# Fitting an antibody to the charged and greasy face of uS9

Lysine and arginine make awkward partners for a binder. Their long hydrocarbon stems can pack against a ring, but their charged tips need water, hydrogen bonds or an opposite charge. This site on the small ribosomal subunit protein uS9 sets such residues among aromatic and aliphatic side chains, on strands bordered by loops, so an antibody has to match several kinds of chemistry at once.

The target sequence: MSTEVIKITKDAIYATGKRKDAVARVWMLKGTGKIFVNGKVFSQYFKRSVHQLAIEKPLTITKSKDIYDIVATVKGGGMSGQAGAVTHGISKALVVTSPDTRKIVKKNKMLTRDSRTVERKKPGQRKARRKFQFSKR

The starting antibody Fv: VH: QVQLVQSGAEVKKPGASVKVSCKAFGYTFTNSFIHWVRQAPGQGLEWVGWIMVGSGSTRYAQKFQGRVTMTRDTSISTAYMELSRLRSDDTAVYYCARQDLDPPTGLDSWGQGTMVTVSS VL: DIQMTQSPSSVSASVGDRVTIACQASQYIFNFLNWYQQRPGKAPQLLIYAASNLHSGVPSRFSGSGSGTDFTLTINSLQPEDFATYYCQQDVSTVDTFGGGTKLEIK

Folding the sequences together gives this model.
């Protein structure tokens, strides 16, 4: 029973996040640090601490953990991919809030897909993605 | 214009399988989900599952687990739903519908439906 | 799974009437609720997404409201072409569910 509810308002910052086969829809709005994923408190949806810490990381490095509420939905992939997708979406939303926040998020490599130890991006795919022709950035 | 065009009606016997196709036009197929929704005669809408077109990842309603397989062929922008071990209560119109990822809307484009009749 | 309960199951109304259709979720779904119209013999069409946003091309006489568990679809000044069945749908979880539908009949 959630006694704490969040109404998504028109001033919410929206972003999508992606990792592997997972896609997240993220709304960020001024609040007190509540995070919901797929209708649940994020720690009830993502039970492993490694996922919880990953999701919180962009908020922690920007000193924003208790000033925003996050509502997200995520589909596809497994739990690790989903946590990465949510994290990526939160990072993209934070970039919109200020130039200083963008620098911090970019410096900590939170805006790109998680770099796997062996994976490299193929050169043509960046251009095909064309800086987000298909998303709201 | 976004358009989803489905394969034609099928008549099957109990125990058989059916595979319905859904060809997409007018948008980037791989940046979407395709949902499958069925409607038995005189009944409401029943969600069967979705496929995330880019990755091929799927999710099915529990009542269809083990009997349904959703696939796609991105080279021809076509999604498929295969339902096996058919029963008479699988008789329904089967719809495909698109969910776009950006913006986050509902099922904003629907195919015309495919009637699947299962009779002995 | 999240159950979606629609009421009433059917309603009769006259052209020009205001009609309200209710949808209730078995758990909190924020505003992740969509509304569809299905005319007889046709595929469903999206009317409203995220509880209150009209889909492109939908007449302004349609409106949606609610958040959490209780949602409504309102048709102001009912027109003959609004004779149809209306469905709500949640998309907060990875498993989608539809309400049972509300058939709108014009007297």
């Amino acid at each position: 029973m959630s006694t704490e509810v969040i109404k998504i308002t028109k001033d919410a910052i929206y972003a999508t996040g992606k990792r592997k086969d997972a896609v997240a829809r993220v709304w960020m709005l001024k609040g007190t640090g509540k995070i919901f994923v797929n209708g649940k408190v994020f720690s009830q949806y993502f039970k492993r601490s490694v996922h919880q810490l990953a999701i919180e990381k962009p908020l922690t490095i920007t000193k924003s953990k208790d000033i925003y509420d996050i509502v997200a939905t995520v589909k596809g992939g497994g739990m690790s991919g989903q946590a990465g997708a949510v994290t990526h979406g939160i990072s993209k939303a934070l970039v919109v809030t200020s130039p200083d926040t963008r620098k911090i998020v970019k410096k900590n490599k939170m805006l790109t897909r998680d770099s796997r130890t062996v994976e490299r991006k193929k050169p043509g795919q960046r251009k095909a993605r064309r800086k987000f022709q298909f998303s709201k950035r | 214009q976004v358009q989803l065009v489905q394969s034609g009606a099928e008549v099957k016997k109990p125990g058989a399988s059916v595979k319905v196709s859904c060809k997409a036009f007018g948008y980037t197929f791989t940046n979407s989900f395709i949902h499958w929704v069925r409607q038995a005669p005189g009944q409401g809408l029943e969600w069967v599952g979705w496929i995330m077109v880019g990755s091929g990842s799927t999710r099915y309603a529990q009542k269809f687990q083990g009997r349904v397989t959703m696939t796609r062929d991105t080279s021809i922008s076509t999604a498929y739903m295969e339902l096996s071990r058919l029963r008479s209560d699988d008789t329904a119109v089967y719809y495909c519908a698109r969910q776009d990822l950006d913006p986050p809307t509902g099922l904003d484009s629907w195919g015309q439906g495919t009637m699947v009749t299962v009779s002995s | 799974d999240i159950q979606m309960t629609q009421s009433p199951s059917s309603v009769s109304a006259s052209v020009g009437d205001r009609v309200t259709i209710a949808c209730q979720a078995s758990q909190y779904i924020f505003n992740f609720l969509n509304w569809y119209q299905q005319r007889p013999g046709k595929a469903p069409q999206l009317l409203i997404y995220a509880a209150s946003n009209l889909h492109s091309g939908v007449p302004s006489r349609f409106s949606g409201s609610g958040s959490g568990t209780d949602f409504t679809l309102t048709i102001n000044s009912l027109q003959p072409e609004d004779f149809a069945t209306y469905y709500c749908q949640q998309d907060v979880s990875t498993v989608d569910t539809f309400g049972g539908g509300t058939k709108l009949e014009i007297k």

Antibody residues carry a VH or VL prefix, and bare residue names belong to uS9. Numbering runs sequentially along each chain. All the structures and binding outcomes here are computed, and none has been measured in a lab. Each variant is compared with the parent, meaning the best design up to that point.

## The light chain's CDR-L3 and CDR-L1

What does VL T94->E do in CDR-L3? It is predicted to strengthen binding greatly. Threonine simply rests against K75, on a target strand. Glutamate keeps that contact and adds hydrogen bonds to the backbone of G76, in the following loop, and to Q82, in a helix. Its longer reach and its carboxylate, a good hydrogen bond acceptor, probably account for the gain. This variant becomes the parent.

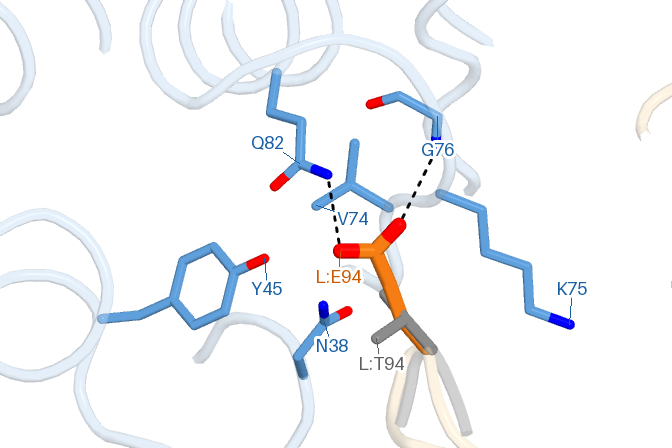
VL T94->E beside K75, G76 and Q82, with the old side chain in gray, the new one in orange and target residues in blue. The close-ups each come from a single predicted structure, whose polar contacts are dashed; some don't hold up in repeat predictions, and the text doesn't count them.

How does VL E94->S fare at the same spot? Predicted binding is much weaker. Serine only grazes N38, V74 and K75, and the bonds to G76 and Q82 disappear. Being polar is apparently of little use when the side chain is too short to span the gap. The parent keeps its glutamate.

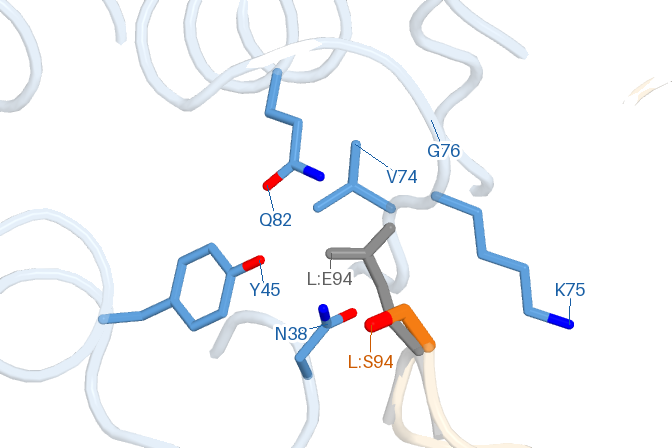
VL E94->S with N38, V74, K75, G76 and Q82.

What about VL F30->Y, in CDR-L1? The change is predicted to weaken binding sharply, and it is dropped. Phenylalanine lies in a largely nonpolar patch formed by I6, F36, G39 and V71. Tyrosine holds on to the rest of this patch but loses I6. The only chemical difference is a hydroxyl, which may be hard to accommodate without moving the ring.

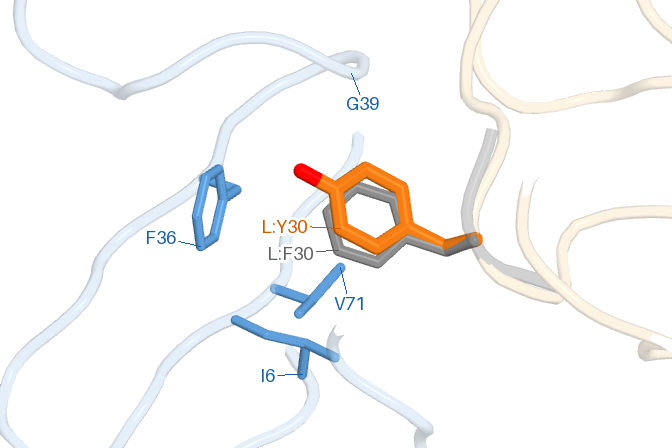
VL F30->Y among I6, F36, G39 and V71.

## CDR-H1 and the light chain's flank

Over in CDR-H1, what follows from VH F33->R? Binding is predicted to weaken, so phenylalanine stays. Both side chains lie against K75, but arginine brings its positive charge close to the lysine's. VH Q99 also loses its hydrogen bond to K75, while VL D91 gains a salt bridge there. Repulsion and the lost bond seem to outweigh the new pairing.

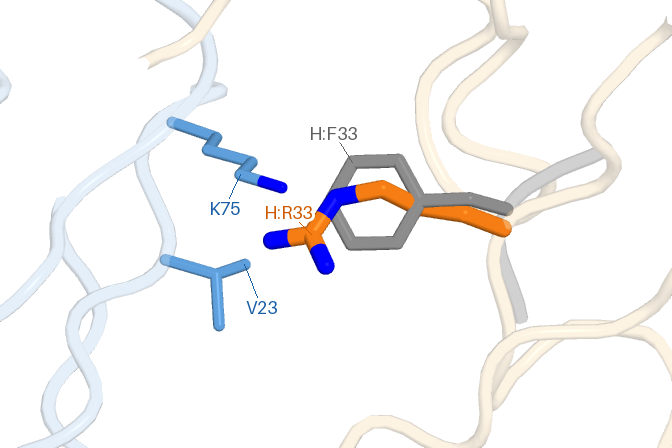
VH F33->R next to V23 and K75.

Does VL N31->Q make a difference in CDR-L1? Predicted binding is essentially unchanged. Either amide side chain leans on I8, so there appears to be room for the extra methylene. Elsewhere, VH D102 gains a hydrogen bond to T16 and VL D91 a salt bridge to K75, without any evident benefit. The parent stays as it is.

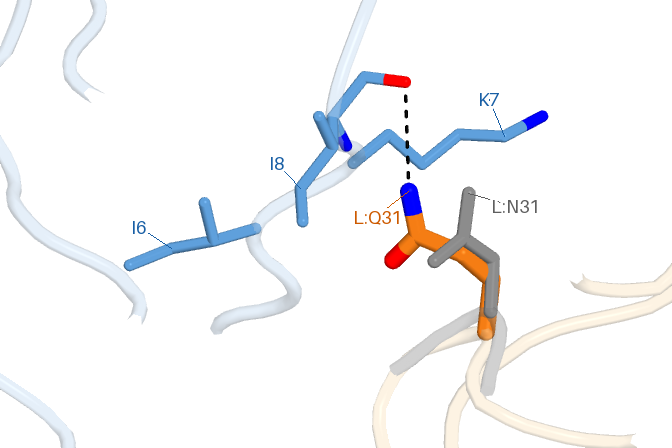
VL N31->Q alongside I6, K7 and I8.

And VL F30->P, one position earlier? This variant is predicted to weaken binding and is set aside. Proline touches only G39, giving up I6, F36 and V71. Nearby VL Y28 now settles against F36 and G39, which may partly cover for the missing aromatic ring and explain why proline costs less than tyrosine.

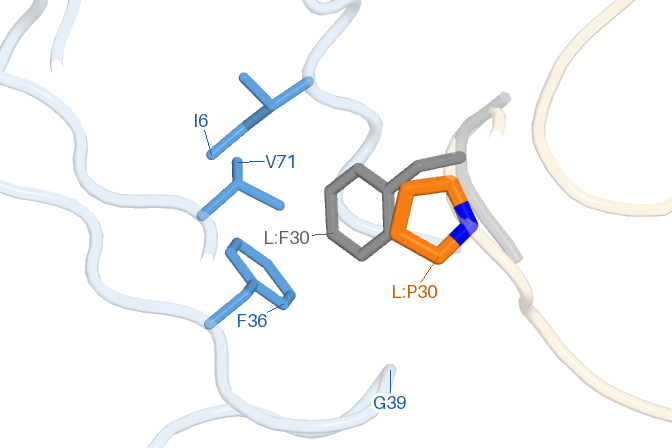
VL F30->P with I6, F36, G39 and V71.

In CDR-L2, what is the effect of VL N53->D? It leaves predicted binding about where it was. Asparagine just brushes K10, in a target loop, whereas aspartate forms a salt bridge with it. Pairing charges means taking some water away from each, and here that cost may cancel the attraction. The change is not carried forward.

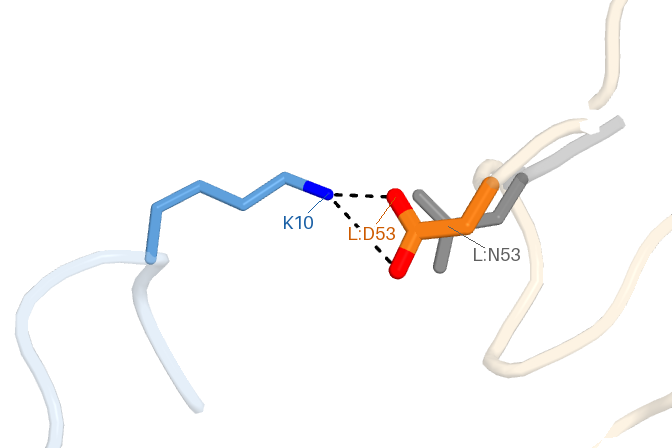
VL N53->D near K10.

## CDR-H2 and the light chain loops

What happens with VH M52->Y, in CDR-H2? It is predicted to strengthen binding. Methionine contacts D21 and V23, while tyrosine contacts only V23, so its own packing does not explain the result. Its neighbors, however, gain hydrogen bonds to the target's backbone: VH S55 with D21, and VH S57 with G77. The stiffer side chain may seat the whole loop better. The parent now carries VH Y52 as well as VL E94.

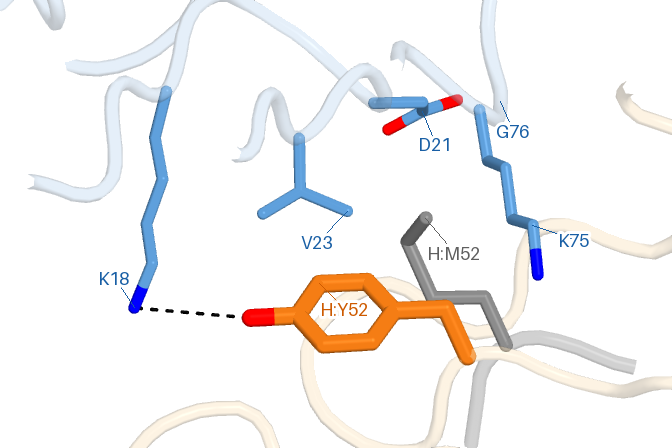
VH M52->Y with K18, D21, V23, K75 and G76.

How does this parent respond to VL E94->M in CDR-L3? Its predicted binding weakens, and glutamate is retained. Methionine is long enough to lie along K75, but it makes neither of the hydrogen bonds to G76 and Q82. Taken with threonine and serine, this suggests that the position needs a polar tip as well as reach.

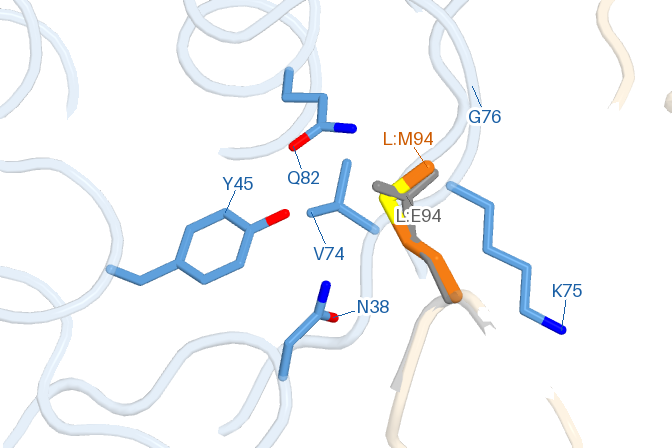
VL E94->M beside K75, G76 and Q82.

What does VL F30->R bring to CDR-L1? The prediction is a large loss of binding strength, so the parent stands. Arginine still meets F36 and V71 but no longer I6 or G39, and VL Y28 loses its hydrogen bond to the I6 backbone. A long, charged side chain is probably a poor match for this greasy patch.

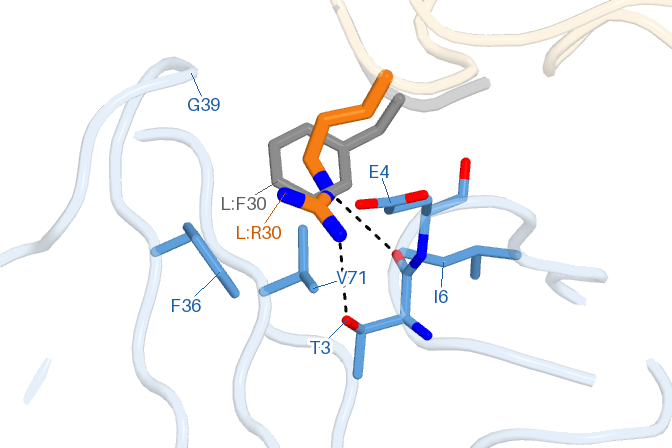
VL F30->R with E4, I6, F36, G39 and V71.

## Around D21, V23 and R25

Does VH L101->I matter in CDR-H3? It has little effect on predicted binding, and leucine stays. Both isomers touch V23 and use their backbone to hydrogen bond with Y14. Isoleucine gives up contact with R25, and VH S55 loses its bond to D21, while VH D102 comes to rest on Y14. These small shifts appear to balance out.

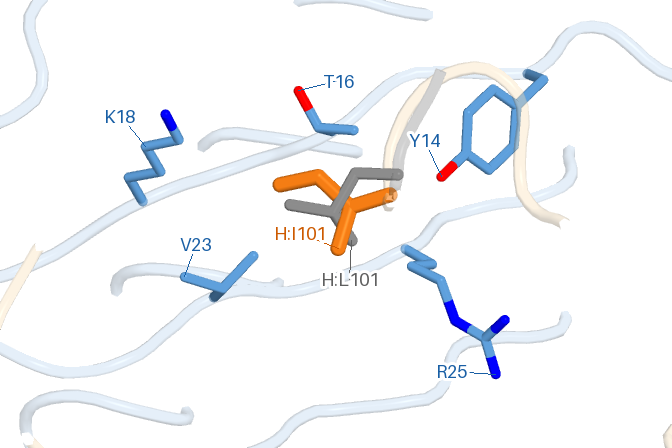
VH L101->I among Y14, T16, V23 and R25.

Where does VH S55->D leave CDR-H2? The change is predicted to weaken binding and is not kept. Serine hydrogen bonds to the backbone of D21. Aspartate remains against that residue but loses the bond and puts two negative charges close together. The bonds from VH S57 to G77 and from VL Y28 to I6 go too, so local repulsion may unsettle the wider fit.

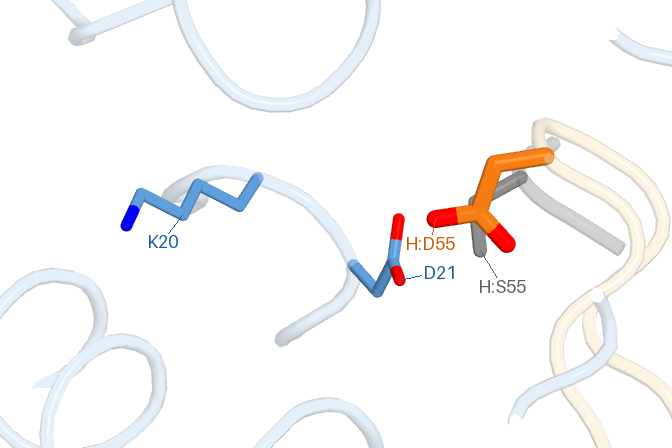
VH S55->D near K20 and D21, with the old binder superimposed on the new pose.

What comes of VL D91->E in CDR-L3? Predicted binding holds roughly steady. Aspartate meets R25 through both a salt bridge and a backbone hydrogen bond, and glutamate keeps only the salt bridge. The antibody shifts on the target, and VL D96 loses its salt bridge to K75. Either acid seems able to serve R25, though the contacts do not show why the losses cost so little. Aspartate remains in the parent.

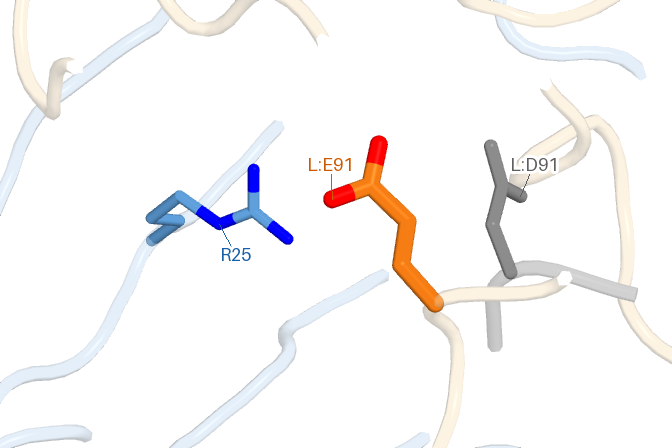
VL D91->E facing R25.

## The patch beside I6

How does VL F30->H play out in CDR-L1? Binding is predicted to stay about the same, and the parent keeps phenylalanine. Histidine's ring sits against F36 and V71. It no longer packs with I6 or G39, but it hydrogen bonds to the I6 backbone. VH S55 and VH S57 lose their bonds to D21 and G77 with no clear net penalty. Unlike tyrosine, proline and arginine, histidine offers a compact aromatic ring that still engages I6, which may be why it is tolerated.

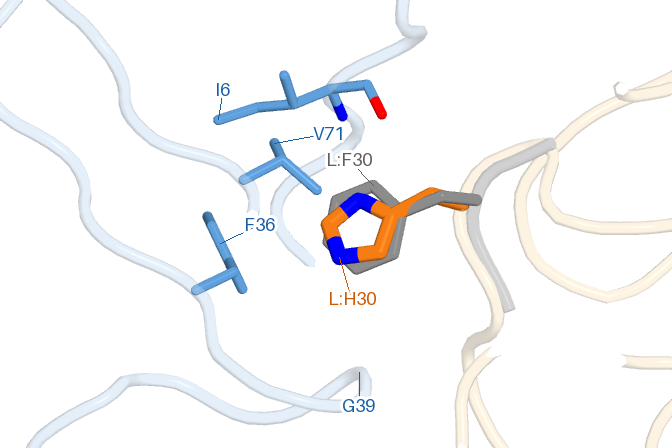
VL F30->H among I6, F36, G39 and V71.

## The whole interface

The best design combines VL T94->E with VH M52->Y and is predicted to bind much more strongly than the starting antibody.

Its sequence: VH: QVQLVQSGAEVKKPGASVKVSCKAFGYTFTNSFIHWVRQAPGQGLEWVGWIYVGSGSTRYAQKFQGRVTMTRDTSISTAYMELSRLRSDDTAVYYCARQDLDPPTGLDSWGQGTMVTVSS VL: DIQMTQSPSSVSASVGDRVTIACQASQYIFNFLNWYQQRPGKAPQLLIYAASNLHSGVPSRFSGSGSGTDFTLTINSLQPEDFATYYCQQDVSEVDTFGGGTKLEIK

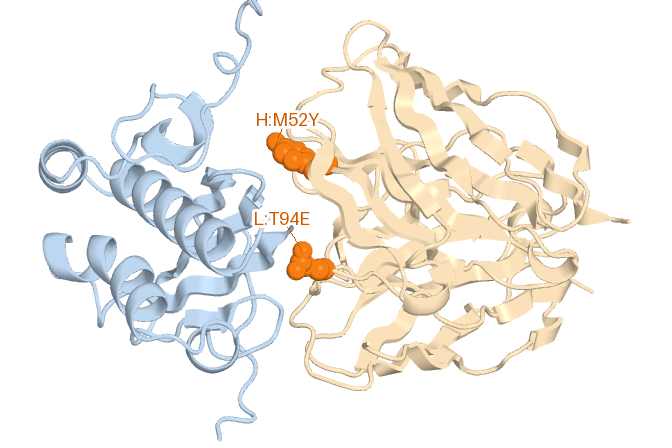
The final complex, with uS9 in pale blue, the antibody in pale orange and the side chains from VL T94->E and VH M52->Y as orange spheres.

The predictions favor a binder that surrounds K75 and engages the loop after it. VH F33 and VH W50 lay aromatic rings against the lysine, while VH Q99 and VL D96 supply polar partners. At VL 94, glutamate is preferred to threonine, serine and methionine, apparently because it can bond with G76 and Q82. In CDR-H2, the favored pairing is tyrosine at VH 52, against V23, with a small, neutral hydrogen bonding side chain at VH 55.

On the nonpolar patch, the predictions favor phenylalanine or histidine at VL 30, in touch with I6, F36 and V71, and disfavor tyrosine, proline and arginine. There is more latitude elsewhere: leucine or isoleucine at VH 101, either amide at VL 31, either acid at VL 91, and asparagine or aspartate at VL 53. An added salt bridge does not necessarily improve predicted binding, but like charges are worth avoiding, whether a positive one at VH 33 beside K75 or a negative one at VH 55 beside D21.